Engineer: This site mixes exposed aromatic rings, charged side chains and open backbone groups. How does an antibody cover the greasy parts without leaving polar ones stranded? The target is a Streptomyces protein of peptidase inhibitor family I36.

Target sequence: MRTRSVLTALGASVALTLGAASGAGADVGPAAPFEDCKRGYICVYTGLNGTGVMQKWLGDDPNWLDGDKQFHGRVRSICNHGTEDPNNLETVLFYFQTNYRSYYASAGKDWCGNTQSDGSSVKLRSHKWVKA

Starting antibody Fv: VH: EVQLQESGPSLVKPSQTLSLTCSVTGDSILHGLWSWIRKFPGNKLEYMGYIIPGDETSYHPSLKSRISITRDTSKNQYYLQLNSVTTEDTATYYCASNPLDVWGAGTTVTVSS VL: DIVLTQSPATLSVTPGDSVSLSCRASQSVEDSLHWYQQKSHESPRLLIKYATIRASGIPSRFSGSGSGTDFTLSINSVETEDFGMYFCQQNYEDNSTFGGGTKLEIK

Folding the sequences together gives this model.
Amino acid sequence: MRTRSVLTALGASVALTLGAASGAGADVGPAAPFEDCKRGYICVYTGLNGTGVMQKWLGDDPNWLDGDKQFHGRVRSICNHGTEDPNNLETVLFYFQTNYRSYYASAGKDWCGNTQSDGSSVKLRSHKWVKA
Amino acid sequence: EVQLQESGPSLVKPSQTLSLTCSVTGDSILHGLWSWIRKFPGNKLEYMGYIIPGDETSYHPSLKSRISITRDTSKNQYYLQLNSVTTEDTATYYCASNPLDVWGAGTTVTVSS
Amino acid sequence: DIVLTQSPATLSVTPGDSVSLSCRASQSVEDSLHWYQQKSHESPRLLIKYATIRASGIPSRFSGSGSGTDFTLSINSVETEDFGMYFCQQNYEDNSTFGGGTKLEIK
């Protein structure tokens, strides 16, 4: 269900959706899921429920493979902890390719969760902030 | 459970505009990717385009000059408008969510005089 | 446009047979290749996403393989309910395309 609108349809609190179901017996570490995704950021992770290697951005990134905020891995979880924006740019669109090509899904404000319900990963390479 | 339902005319005359509505229940269209696909006689499928958050759209290149996909989030509906139709636009039209795992039942549109 | 070529066009089999359906892309689509089943008078049903991942509720006799330009849908021990049309689709580009389909029919 990679291309399902799960990311946008759930809009759910991280703690309710993820800790009970996806992390059964496999939850690691003492921290709550996505604790390291600080306010203001969009964060992506190679692992489920905010684990593994993380990258984060305050703004848009048309190419995750260049610049100082690179991410070469596959994404298993995402957390949108963006703050209120004067232009209401609070939703993040994710794309399979660089330069905003081949749309995957969006994450609404305060949505944190796994990219696929079955725990599989997706290869994402750009993102931008938009109004919902 | 998410459900999609197409509605609109079953017969359209050449040179007119085909207008279809997809009504979505069980989920909000505010987020996500909302598509139109058509199936021609002979079982050929064509991806017509989509709309996503921010009201951004992407259209099949051959339709770009005459297609419009829009949404009304307050009604939880999205729309297809195809201008200047010809008999070649006769097809079964589907709305579908992204990924293409929830589809409407389809509505057959015939373009003829 | 990325052209997806499906072969064979028709595959006639007896229930219990195992079959493979081919989809070839005119250029690399990486793993952005999906498989659908469509039975008469029904809407398409997603079977396999991203080349290899079964969609929710799809029986384990369906499996997908391949990447880049060559993809295969395999059905192990075909059941009577499996007869119908099978389509591949790429969304590697925003201009998504479908293959021409393979008809799986009873021998």

Analyst: Every structure and outcome here is computed, with no binding measured. H: and L: mark the binder's heavy and light chains, each numbered sequentially, and unprefixed residues belong to the target. Each variant is compared with the best design so far.

Engineer: Start with L:Y50H in CDR-L2. Tighter, looser or the same?

Analyst: Looser, by prediction, so we keep the starting design. Tyrosine rests against R2 and F96, whereas histidine meets M1 in a shifted pose. The smaller, more polar ring probably covers F96 less well.

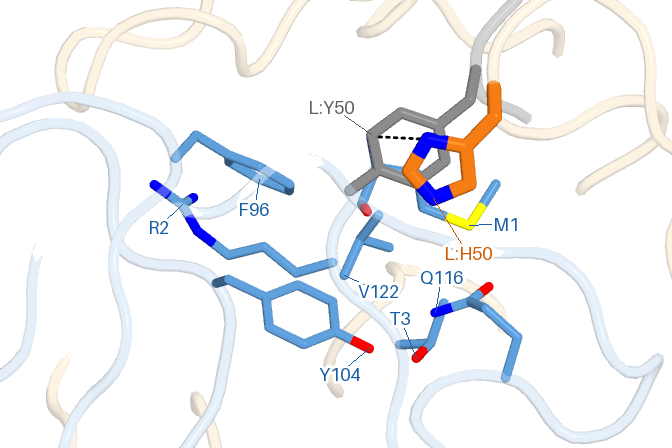
L:Y50H near M1, R2 and F96, with the old side chain gray, the new one orange and target residues blue. Throughout, dashed lines are the polar contacts of just the one model drawn; the text counts only contacts that most of the models share.

Engineer: Should I prioritize L:S32V in CDR-L1?

Analyst: Yes, predicted binding rises, and this becomes the best design so far. Serine has no lasting target contact, but valine settles against F96 as the pose adjusts. Its methyl groups plausibly shield that ring from water.

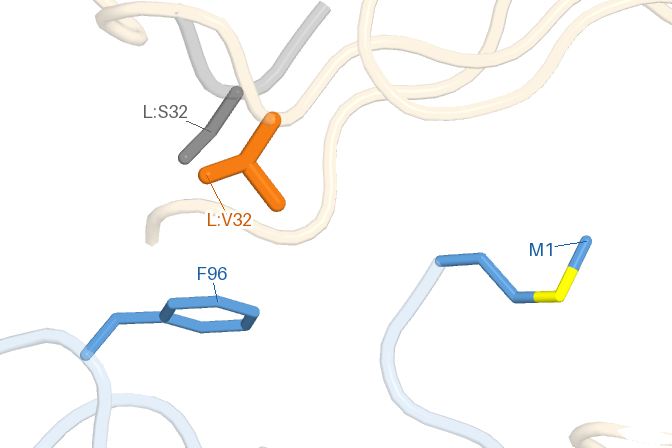
L:S32V beside M1 and F96.

Engineer: Do H:L30R, H:P53Y and L:N91S together reduce affinity?

Analyst: Yes, modelled affinity decreases, so we drop them. H:R30 trades nonpolar contact with A132 for a hydrogen bond to its backbone. H:Y53, in CDR-H2, extends beyond L93 and A132 to T91, V130 and K131, adding backbone bonds, while L:S91 keeps the bond to S102. But the pose moves, separating H:H31 from T91 and breaking the bonds from H:G54 to K131 and H:R71 to A132. Those losses may outweigh the gains, though no single change can be blamed.

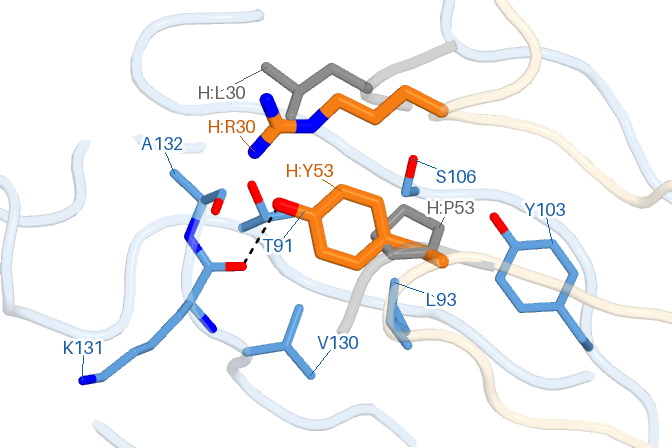
H:P53Y and H:L30R with T91, L93, V130, K131 and A132.

Engineer: What is the verdict on L:Y92R in CDR-L3?

Analyst: Looser in the prediction, and it is left behind. Both residues lie against Q97 and bond through their backbone to Q97 and S102. The pose shifts, but these contacts don't explain the decline.

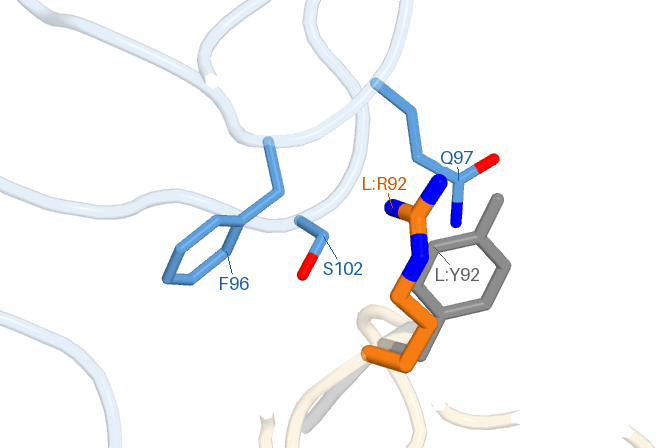
L:Y92R near F96, Q97 and S102.

Engineer: Is H:I52L in CDR-H2 worth prioritizing?

Analyst: No, expected binding falls, so isoleucine stays. Leucine keeps the contact with Y103 and also reaches L93, but the binder shifts and H:H31 leaves T91. Moving the side chain's branch point may disturb the surrounding fit.

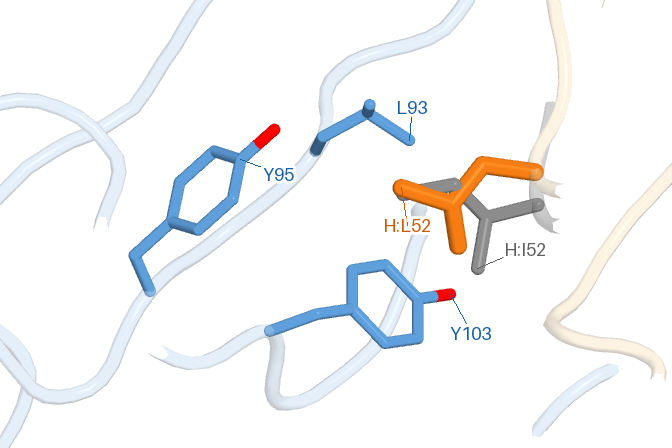
H:I52L among L93, Y95 and Y103.

Engineer: Does combining H:G54Y, L:K49Q and L:N91S cost affinity?

Analyst: Yes, predicted affinity drops sharply, and none is kept. H:Y54 leans on V130 and K131 but loses glycine's backbone-to-backbone bond with K131. Framework residue L:Q49 loses lysine's faint contact with Q116 and S117, while L:S91 still bonds to S102. In the altered pose, H:H31 leaves T91, and H:P53 and H:R71 leave A132. Glycine may permit a backbone shape that tyrosine resists, but this variant doesn't isolate that.

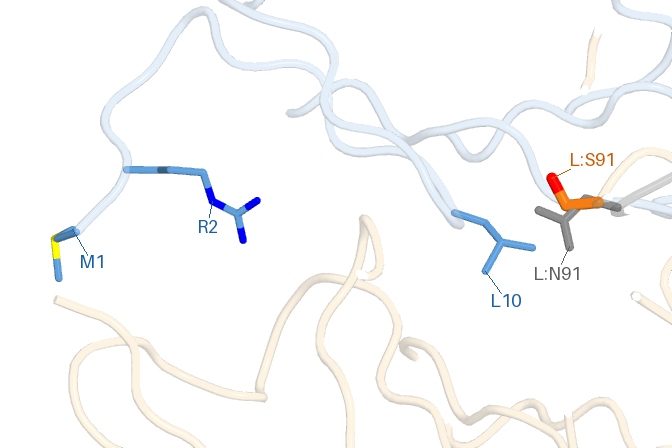
L:N91S, shown with M1, R2 and L10.

Engineer: Tighter, looser or unchanged with H:I52T?

Analyst: Predicted to be far looser, so it is set aside. No reliable pose emerges, leaving the fate of the Y103 contact unknown. Threonine branches like isoleucine but is smaller and polar. Taken with leucine, this suggests the position needs both isoleucine's shape and its nonpolar bulk.

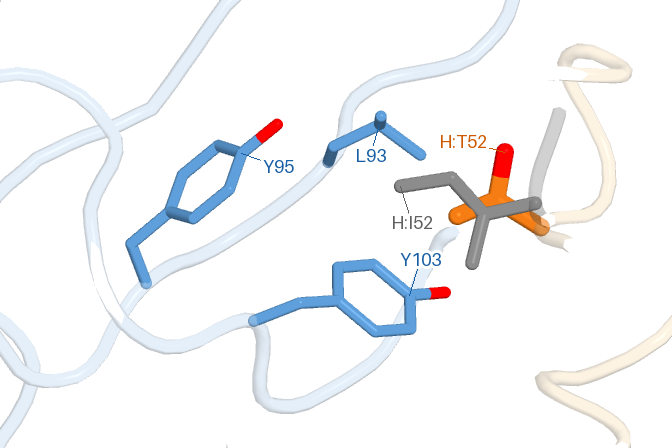
H:I52T with L93, Y95 and Y103.

Engineer: Should H:Y50N in CDR-H2 be a priority?

Analyst: Yes, computed binding rises, making it the best design so far. Tyrosine only grazes Y103, and asparagine makes no persistent target contact. As the binder repositions, H:P53 exchanges A132 for Y103, and L:E30 nestles against K123. Removing a bulky ring may let other residues seat better.

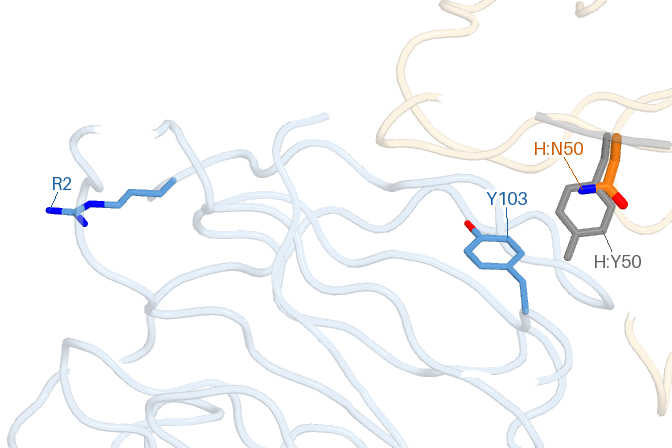
H:Y50N with R2 and Y103.

Engineer: Do H:L33R, L:E30D and L:Y50F lower affinity?

Analyst: No, predicted affinity increases, and all three carry forward. In CDR-H1, H:R33 lies against Y103 as leucine did and adds a hydrogen bond to its backbone, which suits arginine's long stem and polar tip. L:D30 keeps the K123 salt bridge without glutamate's packing. L:F50 retains F96 and swaps Y104 and Q116 for the nonpolar V122. Elsewhere, L:K49 gains a hydrogen bond to Q116 and a salt bridge to D118, while H:E56 loses its bond to Y95. The credit belongs to the group.

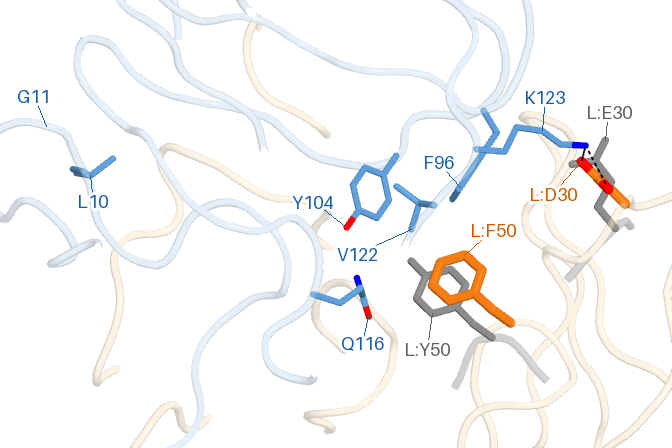
L:Y50F and L:E30D with F96, Y104, Q116, V122 and K123.

Engineer: Your verdict on L:Y92F?

Analyst: About the same by prediction, so tyrosine stays. Phenylalanine preserves the packing and backbone bond with Q97 and adds contact with F96 in a shifted pose. Given the arginine result, the ring seems to matter more than its hydroxyl.

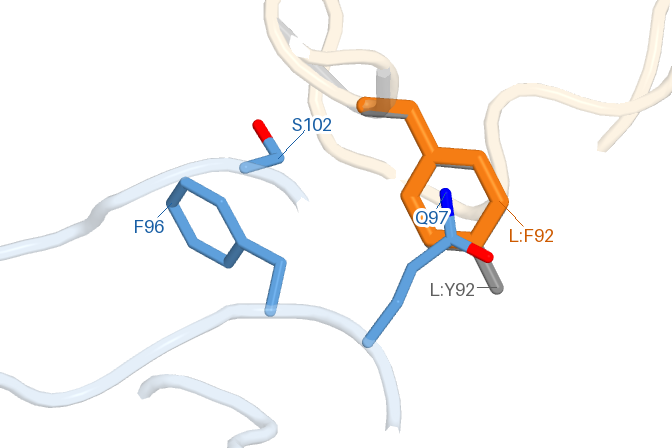
L:Y92F beside F96, Q97 and S102.

Engineer: Would you prioritize H:G32A, H:P53Q and L:I53F together?

Analyst: No, modelled binding falls steeply, and we discard them. H:A32 loses glycine's backbone bond to Y103 and merely brushes it. H:Q53 keeps L93 but loses Y103. L:F53 rests on S120, where isoleucine only skimmed D118 and S120. The pose changes, and although L:D94 gains a bond to the Y103 backbone, H:L30 leaves A132 and H:H31 leaves T91 and S106. Disrupting the fit around Y103 is a likely cause, but the individual effects are unresolved.

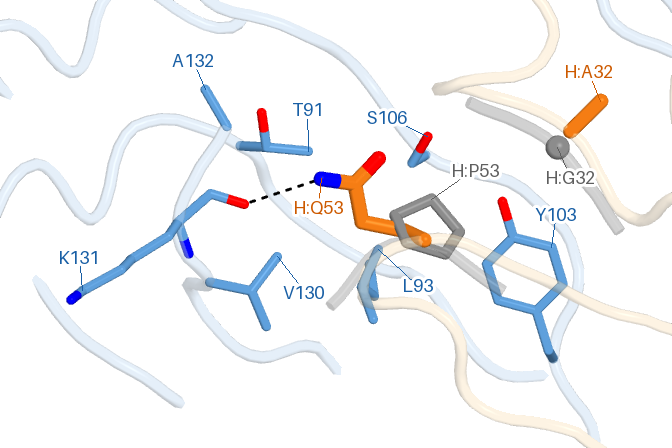
H:P53Q and H:G32A with T91, L93, Y103 and S106.

Engineer: Does H:D27T in CDR-H1 weaken binding?

Analyst: No, predicted affinity holds about steady, and the change isn't adopted. A glancing contact with R4 gives way to one with S5, so the negative charge probably contributes little here.

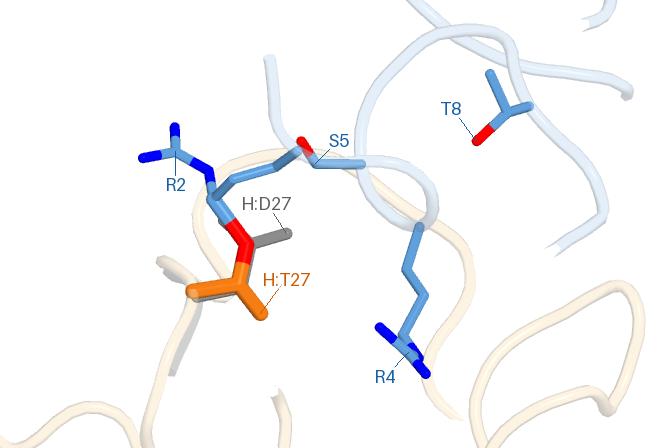
H:D27T near R4 and S5.

Engineer: And H:L30I: tighter, looser or the same?

Analyst: Much the same in the model, so leucine remains. Leucine sits against A132, while isoleucine hardly reaches it. That packing appears to be of minor importance.

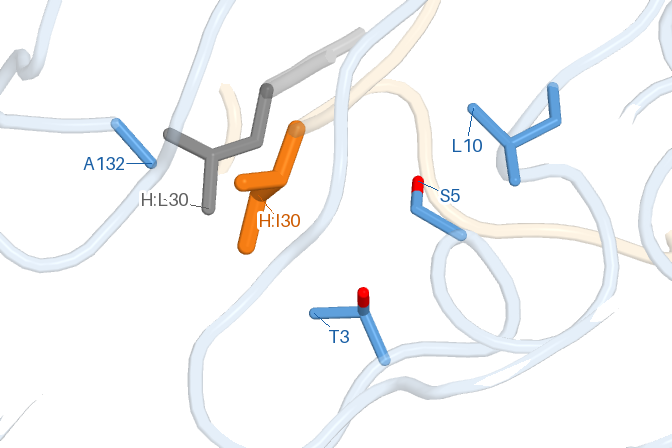
H:L30I with T3, S5 and A132.

Engineer: On the current background, should I prioritize H:I52L?

Analyst: No, predicted binding falls again, and isoleucine is retained. Leucine still meets Y103, but the pose moves. H:P53 loses Y103, and the hydrogen bonds from H:H31 to S106 and L:K49 to Q116 disappear. Isoleucine's shape seems to help position the wider interface.

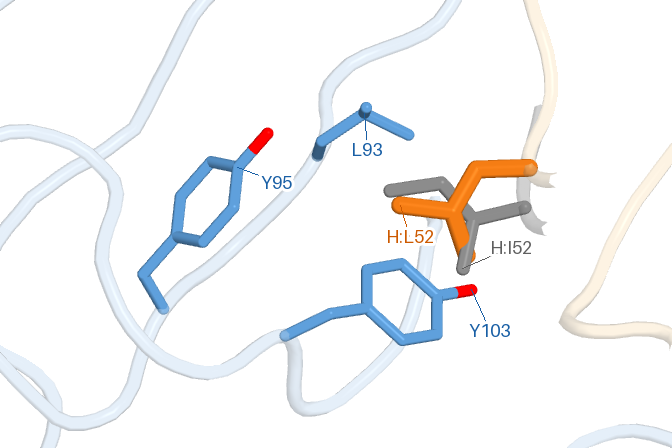
H:I52L alongside L93, Y95 and Y103.

Engineer: Does H:D101Y in CDR-H3 reduce affinity?

Analyst: No, expected affinity is roughly unchanged, and we keep aspartate. It lightly touches R2, while tyrosine finds no stable partner. The pose shifts, costing H:R33 its bond to the Y103 backbone and L:D94 its packing against R101. The contacts don't explain why those losses are tolerated.

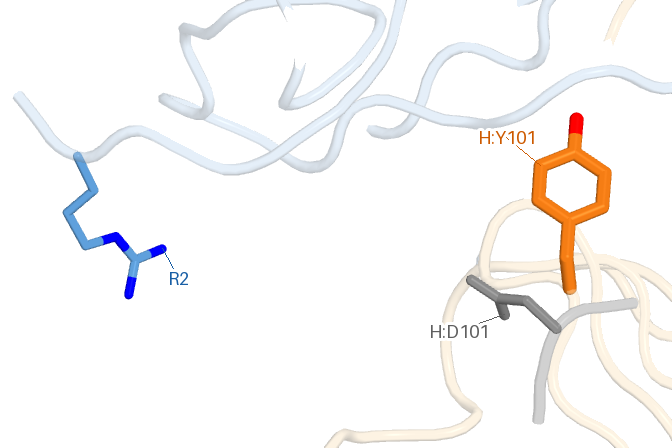
H:D101Y near R2.

Engineer: Which design comes out best overall?

Analyst: The one carrying L:S32V, H:Y50N, H:L33R, L:E30D and L:Y50F. It is predicted to bind far better than the start, with a confidently modelled interface.

Final sequence: VH: EVQLQESGPSLVKPSQTLSLTCSVTGDSILHGRWSWIRKFPGNKLEYMGNIIPGDETSYHPSLKSRISITRDTSKNQYYLQLNSVTTEDTATYYCASNPLDVWGAGTTVTVSS VL: DIVLTQSPATLSVTPGDSVSLSCRASQSVDDVLHWYQQKSHESPRLLIKFATIRASGIPSRFSGSGSGTDFTLSINSVETEDFGMYFCQQNYEDNSTFGGGTKLEIK

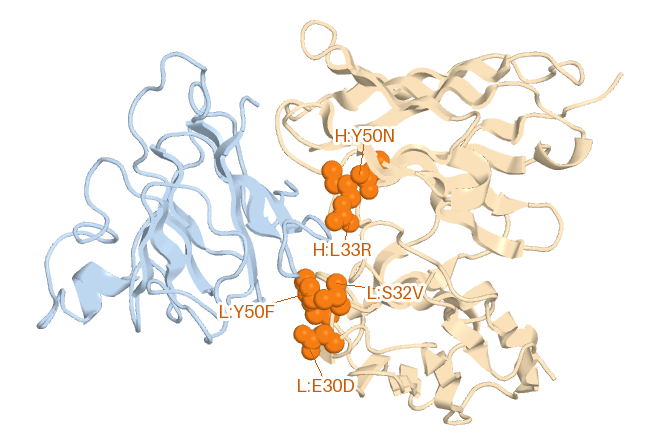
The final complex, with the target pale blue, the binder pale orange and side chains that differ from the start as orange spheres.

Engineer: So what does this target want from a binder?

Analyst: The predictions favor a close fit around F96 and Y103. F96 takes nonpolar cover from L:V32 and an aromatic ring at L:50. Y103 is met by H:I52, H:P53, the backbone of H:G32 and H:R33, with the smaller asparagine preferred to tyrosine at H:50. Beside Q97, L:92 accepts tyrosine or phenylalanine.

Around these patches, the best model pairs acidic L:D30, L:D31, L:E93 and H:E56 with K123, R74, R101 and K128, and basic L:K49 with D118. It also bonds to the backbone at S102, Y104, K131 and A132, though these contacts are not tested individually.

The predictions disfavor leucine or threonine at H:52, histidine at L:50 and arginine at L:92. They also suggest caution with larger residues at H:32, H:53 and H:54, although those appear only in combinations. Above all, they favor changes that preserve the surrounding fit, since an added contact can cost others elsewhere.